Mutating a nanobody against a phage head-tail adaptor

The target is a putative SPP1-family phage head-tail adaptor from Sporomusaceae.

Target sequence: MSVAAKNKKIILQEPIKVEDDKGGRAVTGYNSYTVWAEFWKPKVVTADSTGTMLSELTRNIIIWRRSDIRKGWRVLYGSKIFSVEHVYDWEKNETMLVCKEVVR

Starting nanobody, numbered sequentially along the chain: QVQLAETGGGLVQPGGARTLSCAASESISSDDLMGWYRQAPGKPRELVAEIYRGDIKIYGDSLKGRFTISRDNAANTVNLQMNNLAPEDTALYYCNANKYGDWDDDTYWGQGTQVTVSS

This is the structural model for those sequences.
Amino acid sequence: MSVAAKNKKIILQEPIKVEDDKGGRAVTGYNSYTVWAEFWKPKVVTADSTGTMLSELTRNIIIWRRSDIRKGWRVLYGSKIFSVEHVYDWEKNETMLVCKEVVR
Amino acid sequence: QVQLAETGGGLVQPGGARTLSCAASESISSDDLMGWYRQAPGKPRELVAEIYRGDIKIYGDSLKGRFTISRDNAANTVNLQMNNLAPEDTALYYCNANKYGDWDDDTYWGQGTQVTVSS
């Protein structure tokens, strides 16, 4: 069932950016939204031009279509935090988030 | 298994206030999501409020700032303060918990408590 595929409850976090007194923009907080999501199997991204293995955990997260998510948003899932790196239209009514887990 | 028990429902006059409380039978981590949903007859269940880590609060679009969620991790409870109640707030209110595992979530629902705002 297509409903069963989106069985993970996540929190999307939109950064709130405010101009500081030097004309820059700073993140002062987040707007938070609960949505249902499907997580694809993790991928390890390796960059190796010197023989050094670089292990980077990435995650594809599928949600119902929305047009407001951009690079820099976060996804919360239990104790895990992901940063949104890329956003794509996916299928007829879905959005794919390509995310990197924030390891702390 | 976690059991959720709602209290605080009943009849309320328009403009009135009420606090719903939900007690969990087992400890729920601060990293787990807890909250309230409601369902009026003939309508889909909708989000009322959720709380995550005690400081991330998410409210449904239609609440107009009248509801406040809070969580007491020591007492294993989540509370919903409802103010300025109106007939459209009449619904069965459900407590919900989403317990996050390592990619293996468990979702728990209470049986619901009826809030009726009489004309």

Every structure and binding outcome here comes from computation rather than experiment.

The first step puts asparagine in place of Asp55, a residue in the binder's CDR2 with no lasting contact to the target. The predicted hold on the target becomes tighter, and this variant becomes the parent, the design on which further mutations are made. Asn55 makes no lasting contact either, and the binder's Trp103 loses touch with target Phe82. A negative charge is gone, but the contacts do not explain the gain.

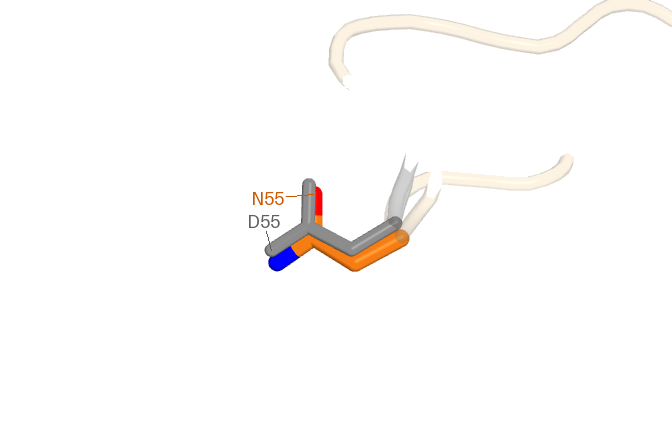
Asparagine in place of Asp55, with the old side chain gray and the new one orange; target residues, blue in close-ups, are too distant to appear. These views use one predicted model apiece and draw its polar contacts as dashes; the text counts only contacts that most of the models share.

Next come isoleucine in place of Leu33 in CDR1 and, in CDR3, lysine in place of Trp103 and aspartate in place of Thr107. Leu33 rests on target Lys9, and Thr107 grazes target Trp36. Trp103 lies against the target's Phe39, Arg59, Tyr77 and Lys80, while its backbone hydrogen-bonds to Lys8. The predicted effect on binding is strongly unfavorable, and the parent stays. The variant cannot be placed reliably on the target. A lysine beside target Arg59 and Lys80 could be repelled, though any of the mutations may contribute.

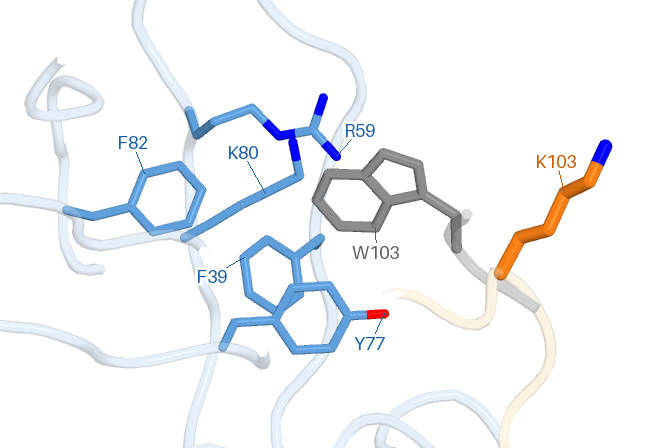
Lysine in place of Trp103, overlaid on the parent's pose, with target Phe39, Arg59, Tyr77, Lys80 and Phe82.

The third step, all in CDR3, puts valine in place of Lys99, glutamate in place of Asp104 and asparagine in place of Thr107. Positions 99 and 104 have no persistent target contact, and Thr107 only brushes target Trp36. Predicted engagement improves, and all three mutations pass into the parent. Val99 and Glu104 still have no persistent partner, while Asn107 lightly touches target Lys9 and Trp36. Dropping a positive charge may suit this lysine-rich site, but the contacts offer little explanation and no single mutation can be credited.

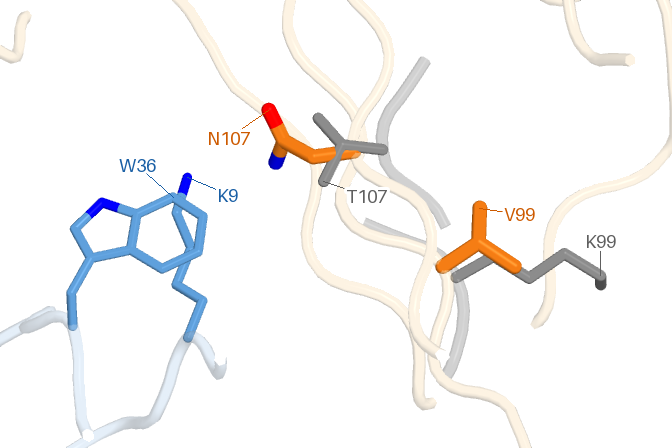
Asparagine in place of Thr107 and valine in place of Lys99, with target Lys9 and Trp36.

Now asparagine goes in place of Asp31, a CDR1 residue lying against target Ser79, with lysine in place of Asn96 and tryptophan in place of Asn98 in CDR3. Asn96 hydrogen-bonds to target Lys9, and Asn98 rests against it. The modeled complex is greatly destabilized, and the mutations are dropped. There is no trustworthy pose to inspect, but adding both positive charge and bulk around Lys9 plausibly makes that lysine hard to accommodate.

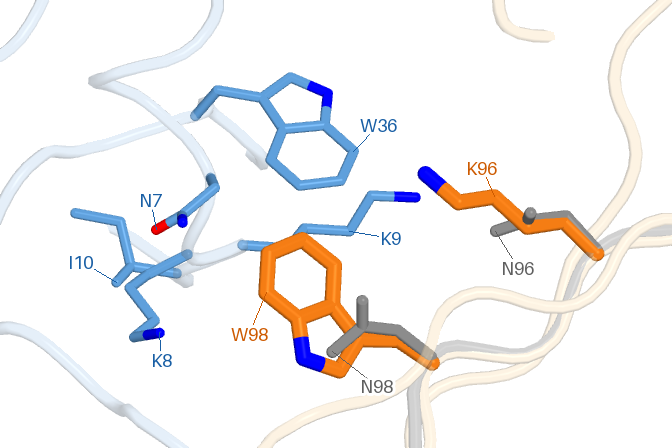
Tryptophan in place of Asn98 and lysine in place of Asn96, overlaid on the parent's pose, with target Asn7, Lys8, Lys9, Ile10 and Trp36.

The fifth step is phenylalanine in place of Ile58, which sits in CDR2 against the target's strand residues Ile11, Ser32 and Tyr33. Predicted binding worsens sharply, so isoleucine stays. No convincing bound arrangement emerges. Both side chains are hydrophobic, which suggests that this patch also selects for size and shape.

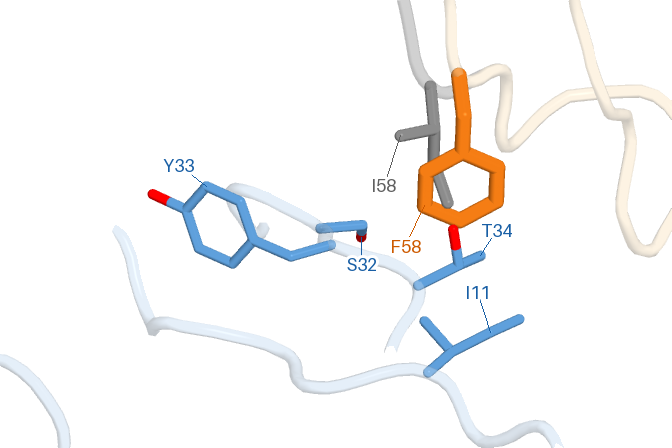
Phenylalanine in place of Ile58, with target Ile11, Ser32, Tyr33 and Thr34.

Tryptophan then goes in place of Asn96, a hydrogen-bond partner of target Lys9. The target is expected to find this binder a much looser partner, and the parent is kept. Trp96 leans on target Trp36 and the binder's Asp31 picks up target Gly78, but the bond from position 96 to Lys9 is gone. The added packing apparently cannot replace a small polar group beside the lysine.

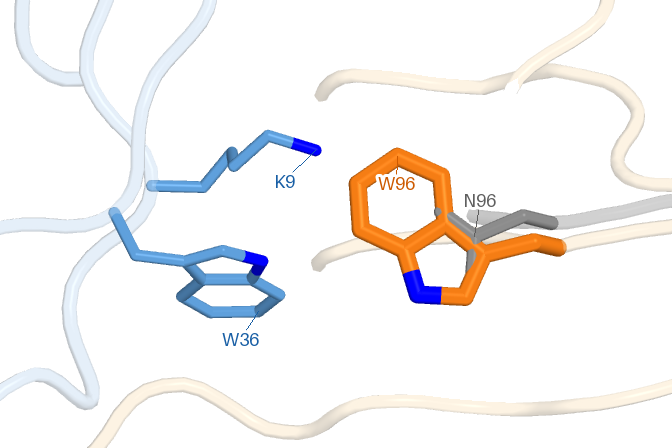
Tryptophan in place of Asn96, with target Lys9 and Trp36.

The seventh step puts isoleucine in place of Tyr100, threonine in place of Trp103 and phenylalanine in place of Asn107, all in CDR3. Tyr100 hydrogen-bonds to the backbone of target Lys9 and lies against Lys9, Tyr77 and Gly78. Trp103 covers the patch around target Phe39, and Asn107 skims target Lys9 and Trp36. The predicted hold is far looser, and nothing is carried forward. The pose is uncertain, but losing two broad aromatic surfaces is a likely cause.

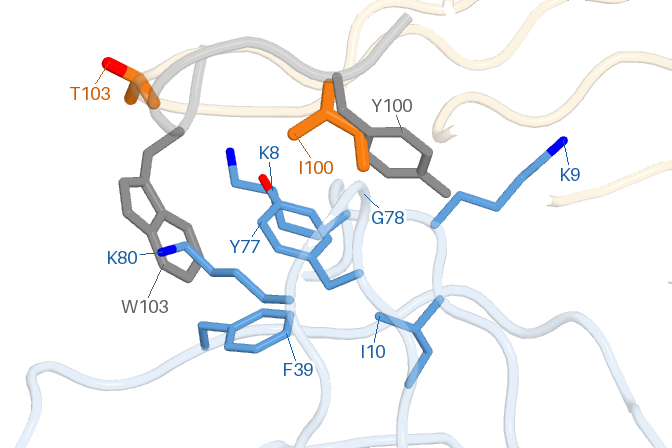
Threonine in place of Trp103 and isoleucine in place of Tyr100, overlaid on the parent's pose, with target residues including Lys9, Phe39, Tyr77 and Lys80.

Alanine in place of Trp103 follows, changing only the residue that spans target Phe39, Arg59, Tyr77 and Lys80 and bonds through its backbone to Lys8. The computed effect is unfavorable for binding, so tryptophan remains. Ala103 keeps just a faint contact with target Lys8, and the binder's Tyr100 no longer rests against Lys9. The indole probably matters because it reaches across both aromatic rings and long basic side chains, and it may steady the loop as well.

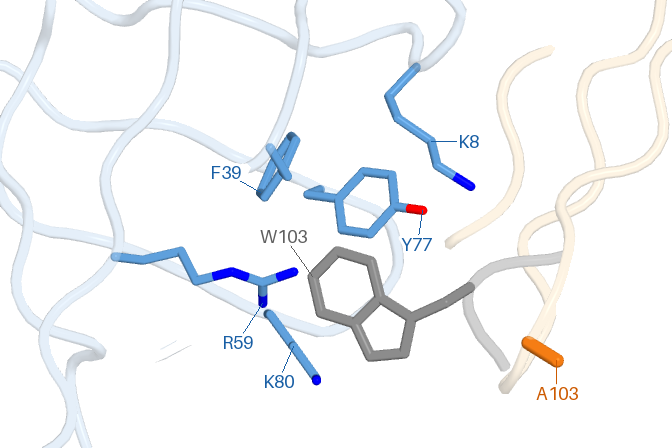
Alanine in place of Trp103, with target Lys8, Phe39, Arg59, Tyr77 and Lys80.

The ninth step pairs glutamine in place of Ile58 with tryptophan in place of Asn107. The isoleucine covers target Ile11, Ser32 and Tyr33, and the asparagine just reaches target Lys9 and Trp36. The outcome is a large loss of predicted engagement, and the pair is discarded. Without a dependable pose, lost hydrophobic contact at 58 and crowding at 107 both remain possible reasons.

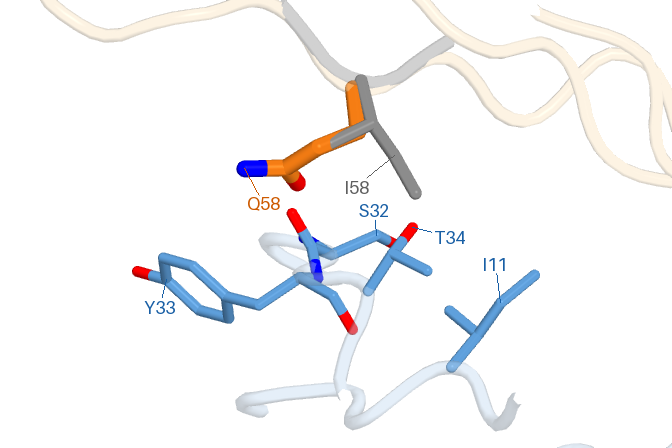
Glutamine in place of Ile58, overlaid on the parent's pose, with target Ile11, Ser32, Tyr33 and Thr34.

Next are tyrosine in place of Asp31, aspartate in place of Asn96 and histidine in place of Tyr100. On the target, Asp31 meets Ser79, Asn96 bonds to Lys9, and Tyr100 bridges Lys9, Tyr77 and Gly78. The modeled complex is severely destabilized, leaving the parent unchanged. The binder finds no well-defined position. Aspartate might seem a natural partner for Lys9, but any benefit it brings is outweighed in this combination.

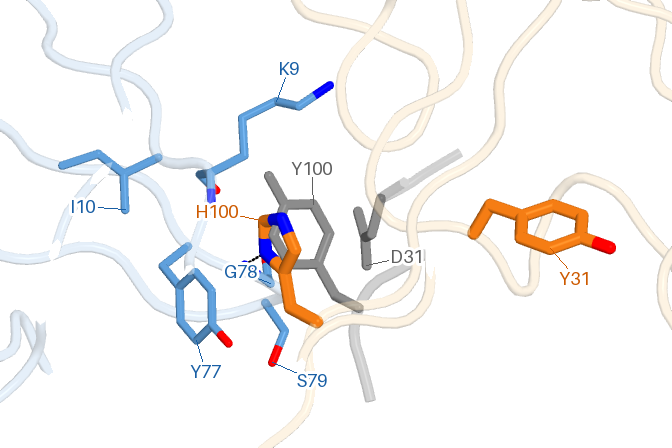
Histidine in place of Tyr100 and tyrosine in place of Asp31, with target Lys9, Ile10, Tyr77, Gly78 and Ser79.

The eleventh step is valine in place of Asn98, which flanks target Lys9. Predicted binding is much worse, and asparagine is retained. Val98 has no stable target contact. Nearby in the binder, Tyr100 loses its packing against target Lys9 and Trp103 its backbone bond to target Lys8, although Trp103 regains Phe82. The spread of these changes suggests that Asn98 helps set the shape of CDR3 along the target strand.

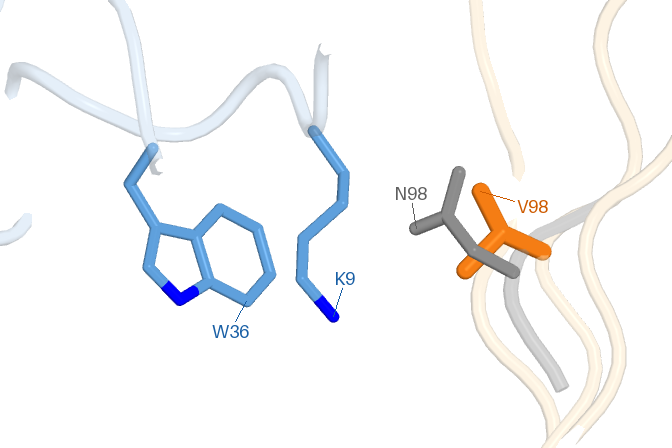
Valine in place of Asn98, with target Lys9 and Trp36.

In CDR2, leucine goes in place of Glu50, which forms a salt bridge with target Lys9 and both touches and hydrogen-bonds to target Thr34. This is predicted to make a far looser partner, so glutamate stays. No reliable complex is obtained. Leucine can supply neither polar interaction and would presumably leave the charge of Lys9 poorly compensated.

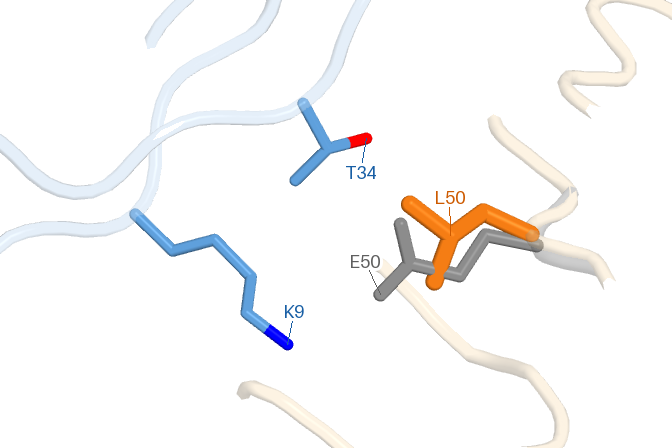
Leucine in place of Glu50, overlaid on the parent's pose, with target Lys9 and Thr34.

The thirteenth step takes glutamine in place of Ile58 on its own, over target Ile11, Ser32 and Tyr33. It leaves the predicted hold much looser and is not kept. Gln58 still touches Tyr33 and hydrogen-bonds to both the backbone and side chain of target Thr34, while the binder's Asp31 gains target Gly78. However, position 58 lets go of Ile11 and Ser32, and the binder's Asn96 loses its bond to target Lys9. Together with the phenylalanine result, this suggests that a compact aliphatic fit is worth more here than extra hydrogen bonds.

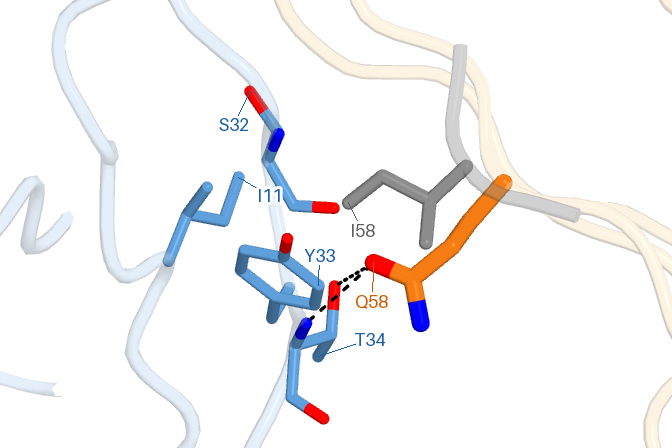
Glutamine in place of Ile58, with target Ile11, Ser32, Tyr33 and Thr34.

Then come glutamate in place of Asn98 and histidine in place of Tyr100. Both original residues lie against target Lys9, and the tyrosine also reaches target Tyr77 and Gly78. The computed effect on binding is highly unfavorable, and neither is adopted. With the binding geometry unresolved, one can only infer that a longer side chain at 98, a smaller ring at 100, or both disturb the fit despite the complementary charge.

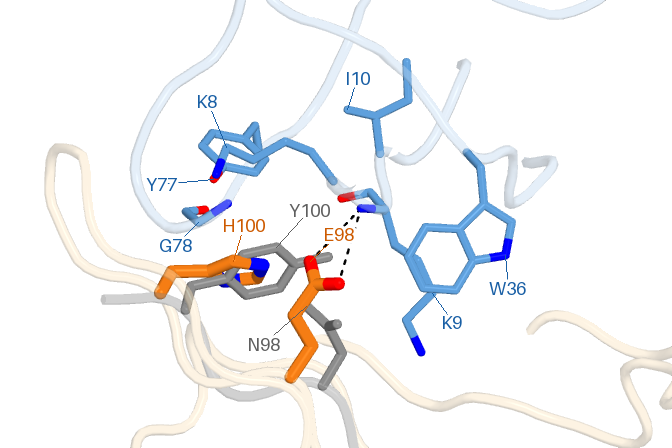
Histidine in place of Tyr100 and glutamate in place of Asn98, with target residues including Lys9, Trp36, Tyr77 and Gly78.

The fifteenth step puts phenylalanine in place of both Tyr52 and Ile58 in CDR2, and tyrosine in place of Asp105 in CDR3. Tyr52 contacts target Ile11 and Leu76 and hydrogen-bonds to the Gly78 backbone. Ile58 sits on target Ile11, Ser32 and Tyr33, and Asp105 touches and hydrogen-bonds to target Tyr77. Predicted engagement falls steeply, and the parent stands. No credible pose results, but phenylalanine at 58 does that by itself, so we learn little about the other two mutations.

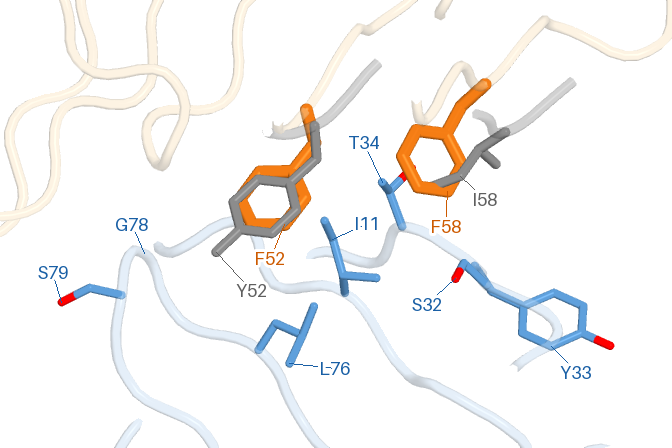
Phenylalanine in place of both Ile58 and Tyr52, with target residues including Ile11, Tyr33, Leu76 and Gly78.

Asparagine in place of Asp31, next to target Ser79, now comes with proline in place of Asn96, which bonds to target Lys9. The modeled complex is strongly destabilized, and both are set aside. The binder's placement is uncertain. Proline lacks the side-chain amide and could distort the backbone at the base of CDR3, though its effect is not separated from that of Asn31.

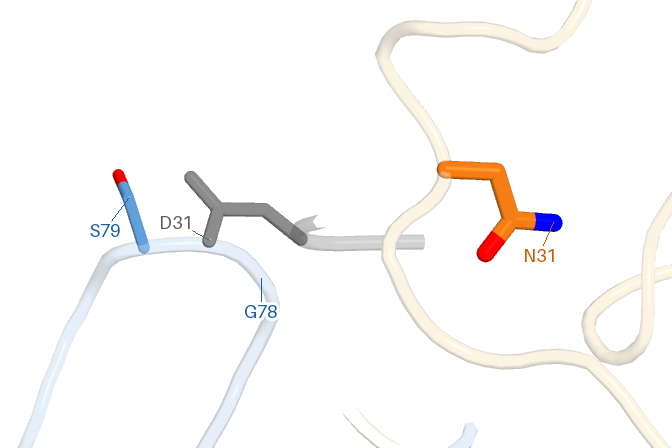
Asparagine in place of Asp31, overlaid on the parent's pose, with target Gly78 and Ser79.

The seventeenth step puts isoleucine in place of Leu33 and alanine in place of Tyr52. Leu33 touches target Lys9, while Tyr52 lies on target Ile11 and Leu76 and bonds to the Gly78 backbone. Predicted binding improves, and this becomes the parent. Ile33 contacts both Lys9 and Ile11, and Ala52 only grazes Ile11. The binder's Arg53 now lies against Leu76 and bonds to the Gly78 backbone, and its Asp31 also gains Gly78. Removing the ring seems to let neighbors take over the tyrosine's contacts, though the gain belongs to the pair of mutations.

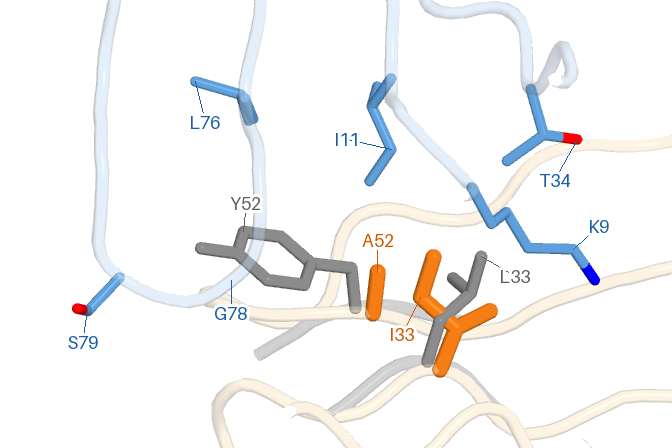
Isoleucine in place of Leu33 and alanine in place of Tyr52, with target Lys9, Ile11, Thr34, Leu76, Gly78 and Ser79.

That parent receives leucine in place of Ile56, isoleucine in place of Trp103 and aspartate in place of Asn107. Ile56, in CDR2, brushes target Gln13, Ser32 and Leu76. Trp103 covers the patch around target Phe39, and Asn107 by now rests on target Trp36. The variant is expected to be a much looser partner and is dropped. Leu56 contacts target Ile11 and Ser32, and Asp107 keeps Trp36, but Ile103 only skims target Asn7 and Lys8. The backbones of binder Gly101 and Asp102 gain bonds to Lys8, and Glu104 meets Asn7. Meanwhile binder Arg53 loses target Leu76 and a bond to the Ser79 backbone, and Ile58 loses target Tyr33. Losing the indole probably contributes, given the alanine result.

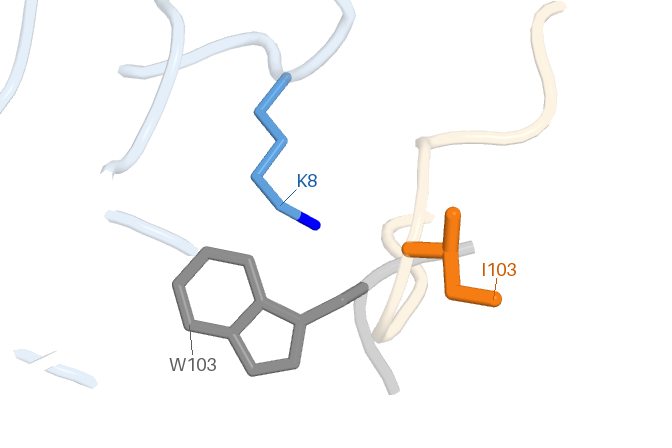
Isoleucine in place of Trp103, with the parent overlaid on the new pose beside target Lys8.

The nineteenth step is glutamine in place of Ile56, which lightly touches target Gln13, Ser32 and Leu76. The predicted hold is far looser, so isoleucine stays. The variant has no dependable pose, and such slight contacts do not explain so large a loss. Ile56 may help organize CDR2.

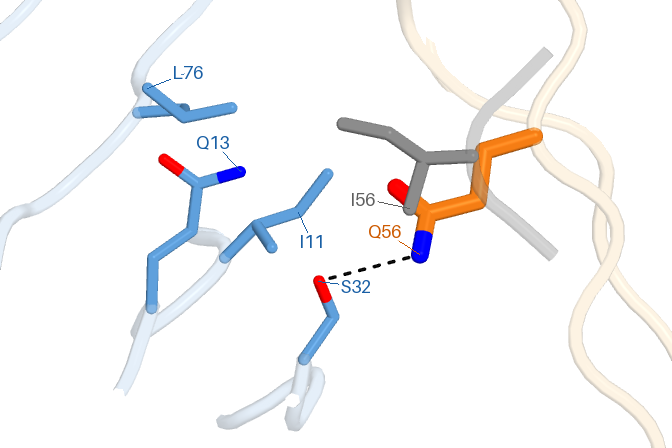
Glutamine in place of Ile56, with target Ile11, Gln13, Ser32 and Leu76.

The best design is therefore the one from the seventeenth step, carrying Ile33, Ala52, Asn55, Val99, Glu104 and Asn107. It is predicted to bind far better than the starting nanobody, and its interface is modeled with confidence.

Final sequence: QVQLAETGGGLVQPGGARTLSCAASESISSDDIMGWYRQAPGKPRELVAEIARGNIKIYGDSLKGRFTISRDNAANTVNLQMNNLAPEDTALYYCNANVYGDWEDDNYWGQGTQVTVSS

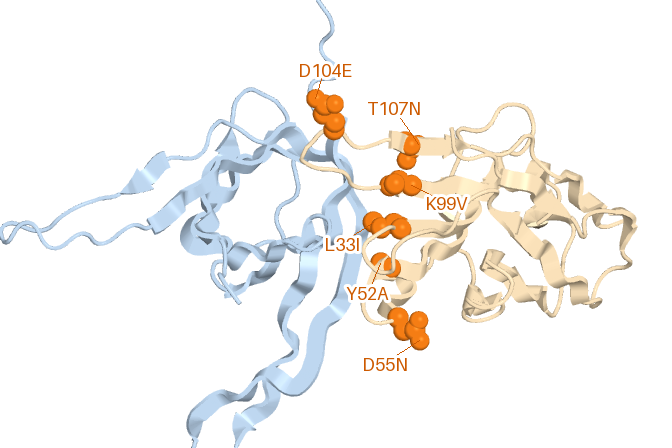
The whole final complex, with the target pale blue, the binder pale orange and the side chains that differ from the start as orange spheres.

The predictions favor a binder that closely surrounds target Lys9, with an acid at 50 for the salt bridge, hydrogen bonds from Tyr37 and Asn96, and packing from Ile33, Asn98 and Tyr100. They favor tryptophan at 103 across target Phe39, Arg59, Tyr77 and Lys80, and isoleucine at 58 over target Ile11 and Ser32 through Thr34. Position 52 can be small when paired with Ile33, with Arg53 then bonding to the backbone of the target's Gly78 and Ser79 loop. The binder's Asp31, Tyr100 and Asp105 also contact the target in or beside this loop, but they change only alongside other residues, so their individual importance is less certain.

The predictions disfavor hydrophobic replacements at binder positions 50, 96 and 98, a smaller side chain at 103, an aromatic or polar one at 58, and glutamine at 56. The room for predicted gains lies at the edge of the interface, at 55 and the group of 99, 104 and 107, and in the joint repacking of 33 and 52.